# Substitutions in a nanobody against RuvC

The target was the bacterial crossover junction endodeoxyribonuclease RuvC.

Target sequence: MATTVRILGIDPGSRKTGYGIIESSGHRNVHVANGCLSLGDGELAPRLLKILRGLSEIIEEYAPEEVAIEETFVNRANAASALVLGQARGAAICAIAGSGVPMAEYAAAQVKVAIAGNGRAEKQQVQHMVKVLLNLQDKLSPDASDALAVALTHAHVRGTRVKTGIALSKAWG

Starting nanobody (both chains numbered sequentially): QVQLVETGGGLVQPGGSLRLSCTASGFISSYGWMTWYRQAPGKQRELVAVIHKDGGMLNYTDSVRGRFTISRDNTKNMVYLQMNSLKPEDTAVYYCNVFWDNSWGQGTQVTVSS

Predicted starting complex, target first:
Amino acid sequence: MATTVRILGIDPGSRKTGYGIIESSGHRNVHVANGCLSLGDGELAPRLLKILRGLSEIIEEYAPEEVAIEETFVNRANAASALVLGQARGAAICAIAGSGVPMAEYAAAQVKVAIAGNGRAEKQQVQHMVKVLLNLQDKLSPDASDALAVALTHAHVRGTRVKTGIALSKAWG
Amino acid sequence: QVQLVETGGGLVQPGGSLRLSCTASGFISSYGWMTWYRQAPGKQRELVAVIHKDGGMLNYTDSVRGRFTISRDNTKNMVYLQMNSLKPEDTAVYYCNVFWDNSWGQGTQVTVSS
Repeated sequence: MATTVRILGIDPGSRKTGYGIIESSGHRNVHVANGCLSLGDGELAPRLLKILRGLSEIIEEYAPEEVAIEETFVNRANAASALVLGQARGAAICAIAGSGVPMAEYAAAQVKVAIAGNGRAEKQQVQHMVKVLLNLQDKLSPDASDALAVALTHAHVRGTRVKTGIALSKAWG
Repeated sequence: QVQLVETGGGLVQPGGSLRLSCTASGFISSYGWMTWYRQAPGKQRELVAVIHKDGGMLNYTDSVRGRFTISRDNTKNMVYLQMNSLKPEDTAVYYCNVFWDNSWGQGTQVTVSS
């Protein structure tokens, strides 16, 4: 019997944080759940706390064995927004760390290559492929779709090669 | 532009098996996703199966899951569809394609007659 792993994908955001859970065995990926934490537009600290508590509850409820989170790309023209997104991402990482579940990180380009076959793919192509790969008929929110794409990327990477340390090595250097 | 040629179709009894092959004139390894579609008379073309270029991710439409197997061999420039436990509703012209491209070959006819 093929080994099944439950994967939680996270698309962090300061106003909405997407999540998606799949079960992966061999080449097959099955949808378990998806959703979005709506954080509102109030003070940042309460929004970060909602991320921390909300993701902790999701991890407790679904008991994922591995977590995949999207890396934040810093654009010099959007430094202020990047800092806020980094704080939201930090809150998500704290929830994961508190759970003890192993975590992997994926750049947006890695997700696009894995899911759509092209690092410059349009969001609609990625969203379409998520539905194809999970046999989903219903409309997905963009945040939930992005989170499921991260989970599927992790399923792909873990199945074909060990998560490369290339990006992590550069972060250490 | 890659040219795709489908082969292996034919007439088969219900419960029988066929193996479809897709041969490409270009380097199939440069395409991220390869697909099989089918089109029954009077119906729209539908996705049957999809496979990633490295073979690590794939999926099927629900009506064929457990009966059909998609595979690819990038070194032979081939994509395959093994069809087992065939049913009359599987009767269609089968096409292979690059997932994001609208270039179509002639297809190969599969007829499952009871």

All structures and outcomes here were computed, and none was measured by experiment.

## 1. D54E and N59D

In the binder's CDR2, Asp54 hydrogen-bonded to target His156, and Asn59 to target Asn135 and the backbone of Val132 and Leu133. What the pair did, basically, was sharply reduce predicted binding. No reliable complex emerged, so the starting design remained the baseline. Aspartate lacks asparagine's hydrogen-bond donor, which may have mattered.

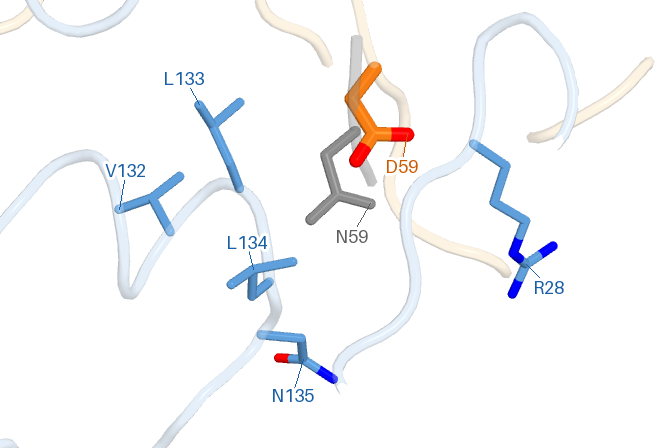
N59D near target Arg28 and Val132 to Asn135, with the old side chain gray, the new one orange and target residues blue. In every panel, a dashed line is a polar contact in that particular model; the text counts only contacts that most of the models share.

## 2. D54L and L58E

Binder Asp54 bonded to target His156, while Leu58, also in CDR2, rested against target His27. Predicted affinity turned out far lower, and the mutant could not be placed with confidence. Either removing a polar partner or charging a hydrophobic position could have been responsible.

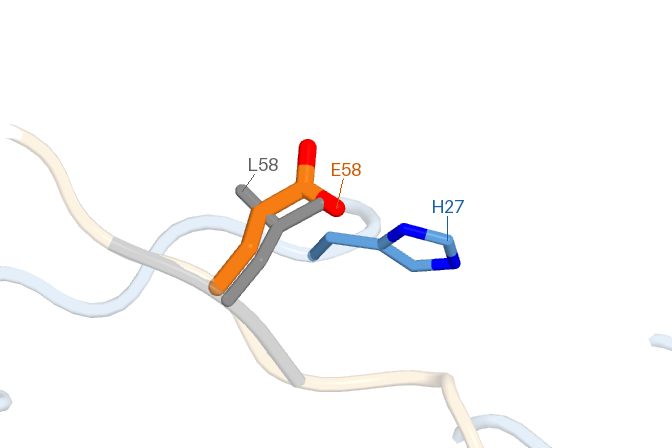
L58E beside target His27.

## 3. H52R

His52, in the binder's CDR2, lay against target His156. With arginine there, modelled binding improved, and this mutant became the baseline.

Arg52 hydrogen-bonded to His156 and the backbone of target Val113 and Ala114. Binder Tyr31 gained contact with target Val113 and Gly117, though Trp100 lost its bond to the backbone of target Ala116. Arginine's length and multiple donors probably let it reach carbonyls that histidine could not.

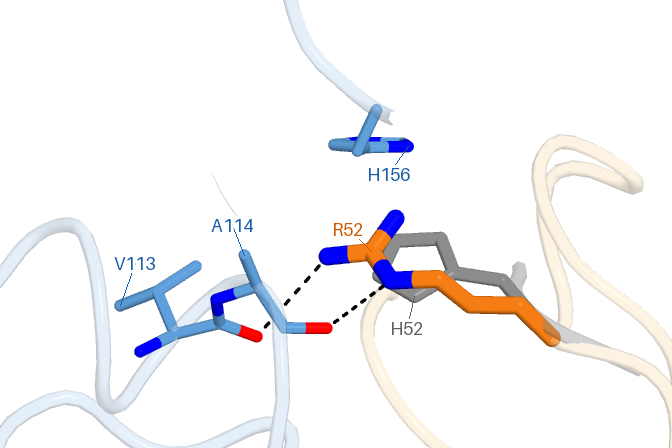
H52R with target Val113, Ala114 and His156.

## 4. R52E and N59D

Binder Arg52 bridged target Val113, Ala114 and His156, while Asn59 bonded to target Val132, Leu133 and Asn135. Against the baseline, the prediction was far worse, with no dependable binding arrangement. Both substitutions put a carboxylate where a donor had faced backbone carbonyls, a likely mismatch.

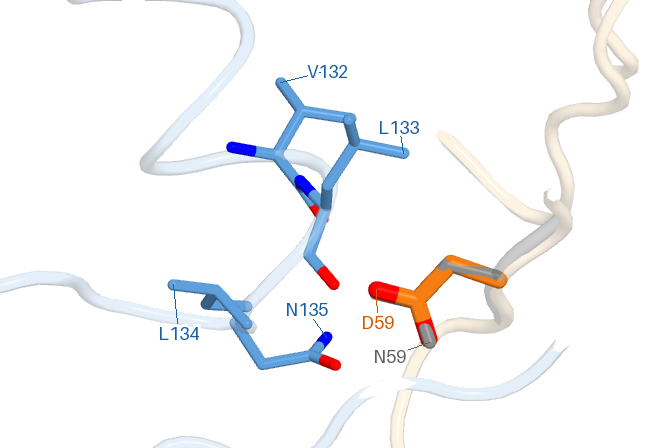
N59D overlaid on the earlier design's pose, with target Val132 to Asn135.

## 5. Y31H and N59Y

Tyr31, in the binder's CDR1, touched target Val113 and Gly117, and Asn59 held its bonds around target Leu133. Together the substitutions greatly weakened predicted binding, leaving the pose uncertain. A bulky ring probably could not reproduce the short amide's bonds, though Y31H may have contributed.

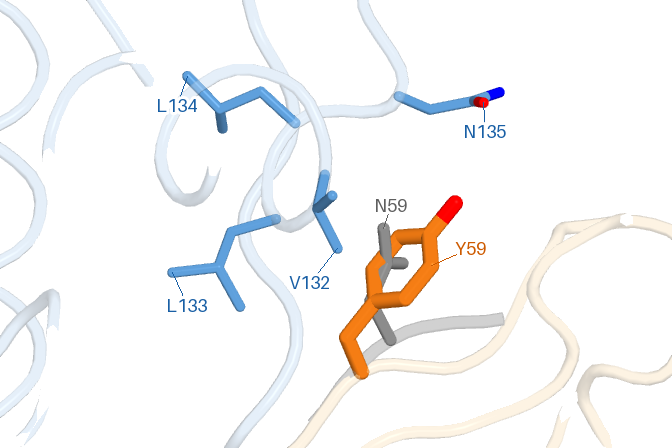
N59Y beside target Val132 to Asn135.

## 6. W100N

Trp100, in the binder's CDR3, leaned on target Gln125 and His128. Computed affinity turned out about the same, and the baseline was kept. Asn100 still touched Gln125 but not His128, and binder Val50 lost contact with target Met129. The large indole was apparently dispensable.

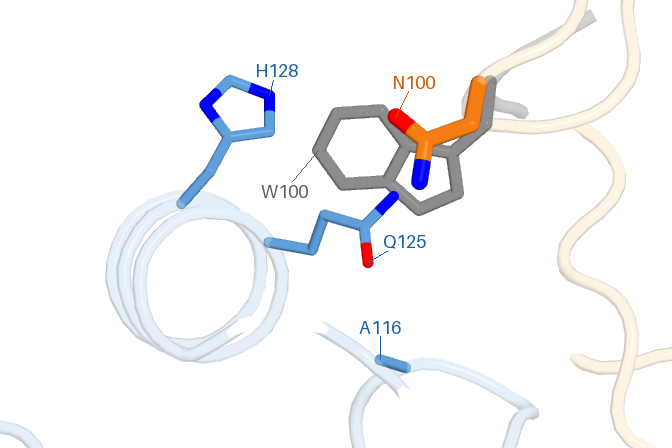
W100N with target Ala116, Gln125 and His128.

## 7. G32L and F99P

Binder Gly32, in CDR1, had no lasting target contact, while Phe99, in CDR3, lay against target His128 and Met129. Predicted binding improved greatly, and both substitutions entered the baseline.

Leu32 settled against target Ala116 and Gly117, and Pro99 retained only Met129. Binder Tyr31 lost its contacts, and Val50 no longer touched Met129. Leucine may have covered unused surface while proline stiffened CDR3, but neither was tested alone.

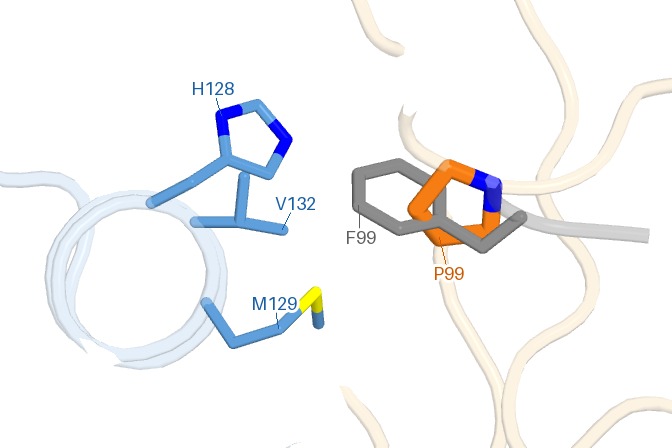
F99P with target His128, Met129 and Val132.

## 8. W33Y and L58Y

Trp33, in the binder's CDR1, bonded to the backbone of target Ile115 and touched Met129 and Leu133. Binder Leu58 rested on target His27, their backbones hydrogen-bonded. The mutant was predicted to bind far worse than the baseline.

Both tyrosines kept these contacts, and Tyr33 added a bond to the backbone of target Ala114. However, binder Asn59 lost its bonds to target Val132 and Asn135, and Leu32 lost target Gly117. The local gain seemingly came with a poorer fit elsewhere.

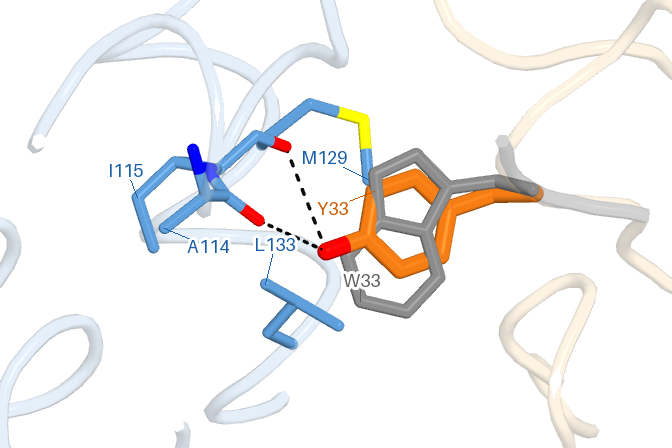
W33Y with target Ala114, Ile115, Met129 and Leu133.

## 9. G55V and N59W

In the binder's CDR2, Gly55 bonded through its backbone to target His27, and Asn59 engaged target Val132, Leu133 and Asn135. The pair cut predicted binding severely and gave no trustworthy pose. Valine might have strained the turn, or tryptophan might have crowded the amide's site.

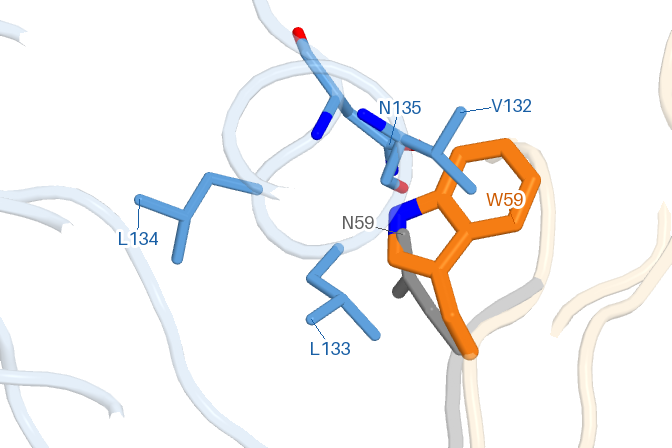
N59W overlaid on the earlier design's pose, with target Val132 to Asn135.

## 10. L58A

Binder Leu58 met target His27 through both close contact and a backbone hydrogen bond. Modelled affinity turned out far lower. Ala58 kept both interactions, but binder Asn59 lost its bonds to target Val132 and Asn135, and framework Tyr60 lost its backbone bond to Asn135. Since mutant 8 also disturbed Asn59, the side chain at 58 may have helped position its neighbours.

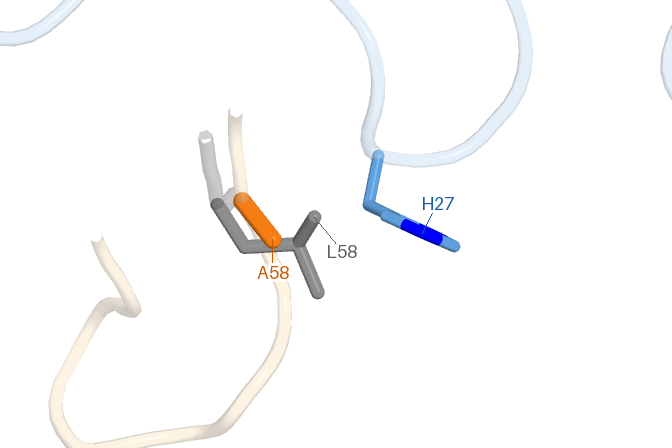
L58A beside target His27.

## 11. G56Q

Gly56, in the binder's CDR2, only grazed target Gly26 and His27. Predicted binding was essentially unaffected, and glycine stayed. Gln56 bonded to His27 through its backbone, so the added side chain seemed to contribute little.

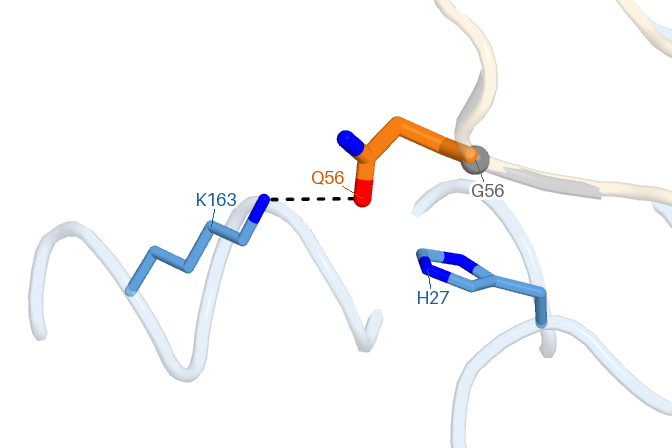
G56Q with target His27 and Lys163.

## 12. N59D

Binder Asn59 bonded to target Asn135 and the backbone of Val132 and Leu133, and also lay against Leu133. With aspartate as the only change, the prediction was worse than the baseline.

Asp59 traded those contacts for a salt bridge with target Arg28. Binder Tyr60 lost its bond to target Asn135, and Met57 lost contact with Leu133. Aspartate cannot donate to backbone carbonyls, and one charge pair apparently did not repay the lost network.

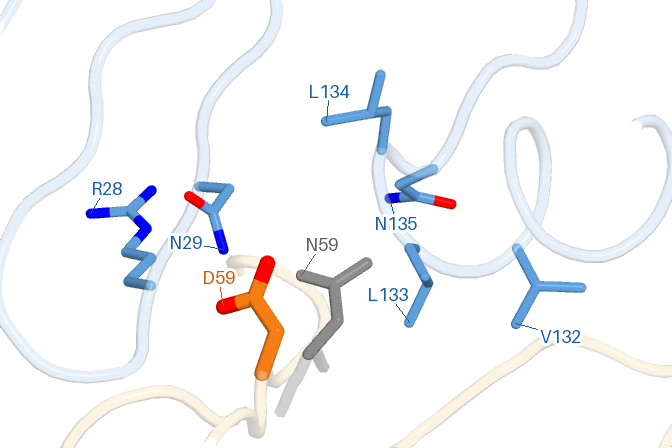
N59D with target Arg28, Asn29 and Val132 to Asn135.

## 13. L58M and W100F

Binder Leu58 sat against target His27, and Trp100 by then touched target Ala116, Gln125 and Met129. The pair boosted predicted binding and was carried into the baseline.

Met58 preserved both interactions with His27, while Phe100 exchanged Ala116 for target His128. The smaller ring may have suited the helix surface, or flexible methionine may have seated CDR2 better. Their contributions could not be separated.

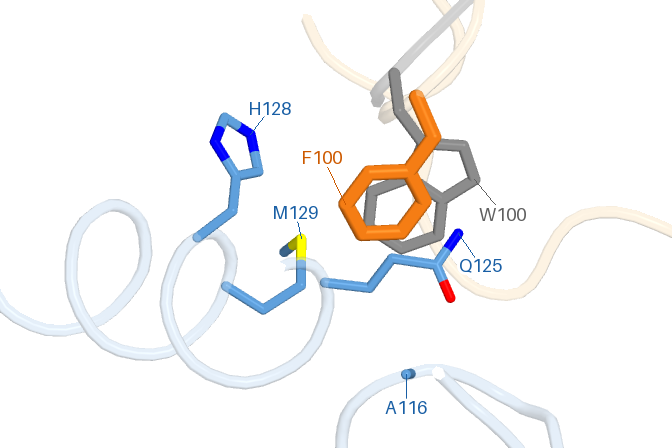
W100F with target Ala116, Gln125, His128 and Met129.

## 14. L32F and G56L

Binder Leu32 covered target Ala116 and Gly117, and Gly56 now had a backbone bond to target His27. Computed affinity turned out lower. Phe32 additionally reached target Ala114 and binder Trp33 touched target Ile115, but Leu56 gave up the His27 bond and contacted target Lys163. The extra hydrophobic contact perhaps failed to offset that loss, though either substitution could have been at fault.

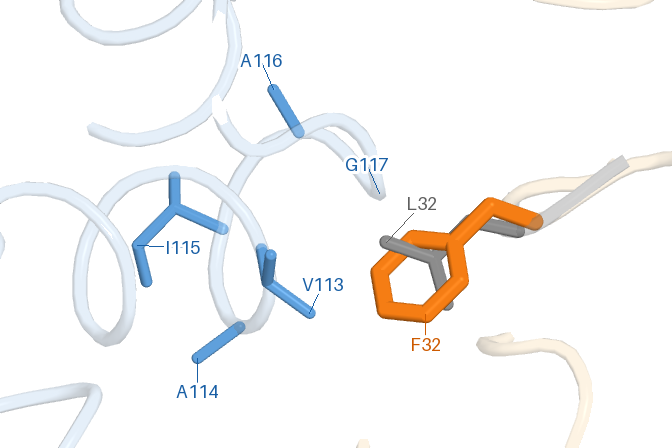
L32F with target Val113 to Gly117.

## 15. F100G

Binder Phe100 lay across target Gln125, His128 and Met129. With glycine in its place, predicted binding suffered. Gly100 only brushed His128. Losing the side chain entirely may have uncovered the helix and loosened CDR3.

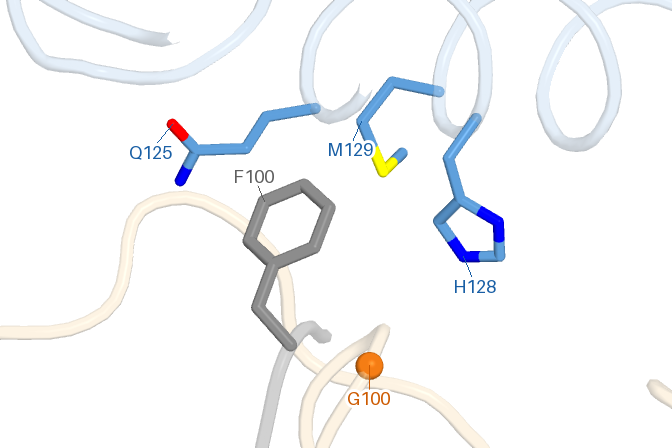
F100G with target Gln125, His128 and Met129.

## 16. F100S

Starting again from binder Phe100, with its contacts to target Gln125, His128 and Met129, this mutant introduced serine. It was predicted to be roughly equivalent to the baseline, which was retained. Ser100 formed a backbone hydrogen bond to Gln125, possibly compensating for the missing ring. As with asparagine earlier, a small polar residue sufficed.

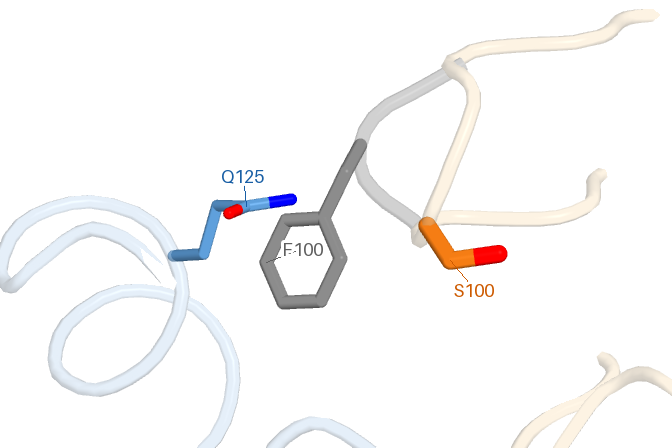
F100S beside target Gln125, with the old binder overlaid on the new pose.

## What the predictions favored

The best design was mutant 13, carrying G32L, H52R, L58M, F99P and W100F. Its interface was modelled with confidence, and it was predicted to bind far better than the starting nanobody.

Final sequence: QVQLVETGGGLVQPGGSLRLSCTASGFISSYLWMTWYRQAPGKQRELVAVIRKDGGMMNYTDSVRGRFTISRDNTKNMVYLQMNSLKPEDTAVYYCNVPFDNSWGQGTQVTVSS

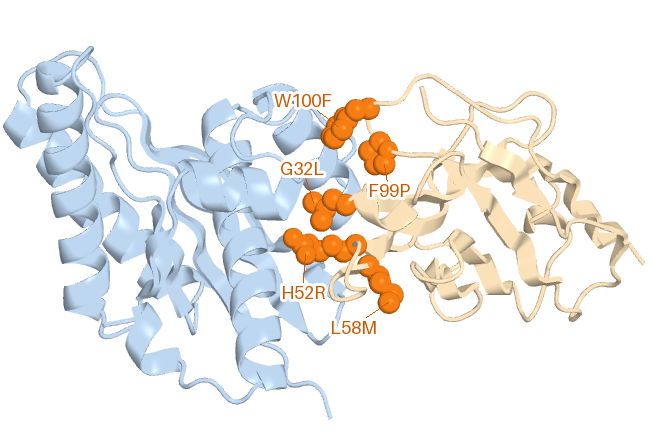
The final complex, with the target pale blue, the binder pale orange and the substituted side chains as orange spheres.

The predictions favored hydrogen-bond donors facing the target's exposed backbone: binder Arg52 at Ala114, Trp33 at Ile115, and Asn59 at Val132 and Leu133. Arg52 also bonded to target His156, and Asn59 to Asn135. Every mutant that replaced Asn59 fared worse.

Hydrophobic contacts surrounded these bonds. Binder Leu32 covered target Ala116 and Gly117, while Trp33, Met57 and Pro99 shared the patch at target Met129 and Leu133. Binder Leu47 and Val50 met target Val132, although positions 47, 50 and 57 were never varied. Target His27 took backbone bonds from binder Gly55, Gly56 and Met58, with leucine or methionine preferred at 58. Position 100 was more forgiving, accepting aromatic or small polar side chains.

The predictions argued against aspartate at binder position 59, alanine at 58 and glycine at 100. On the weaker evidence of paired substitutions, they also disfavored glutamate at 52, replacing Asp54, tyrosine at 33, phenylalanine at 32, glutamate or tyrosine at 58, aromatic rings at 59 and branched hydrophobic residues at 55 or 56.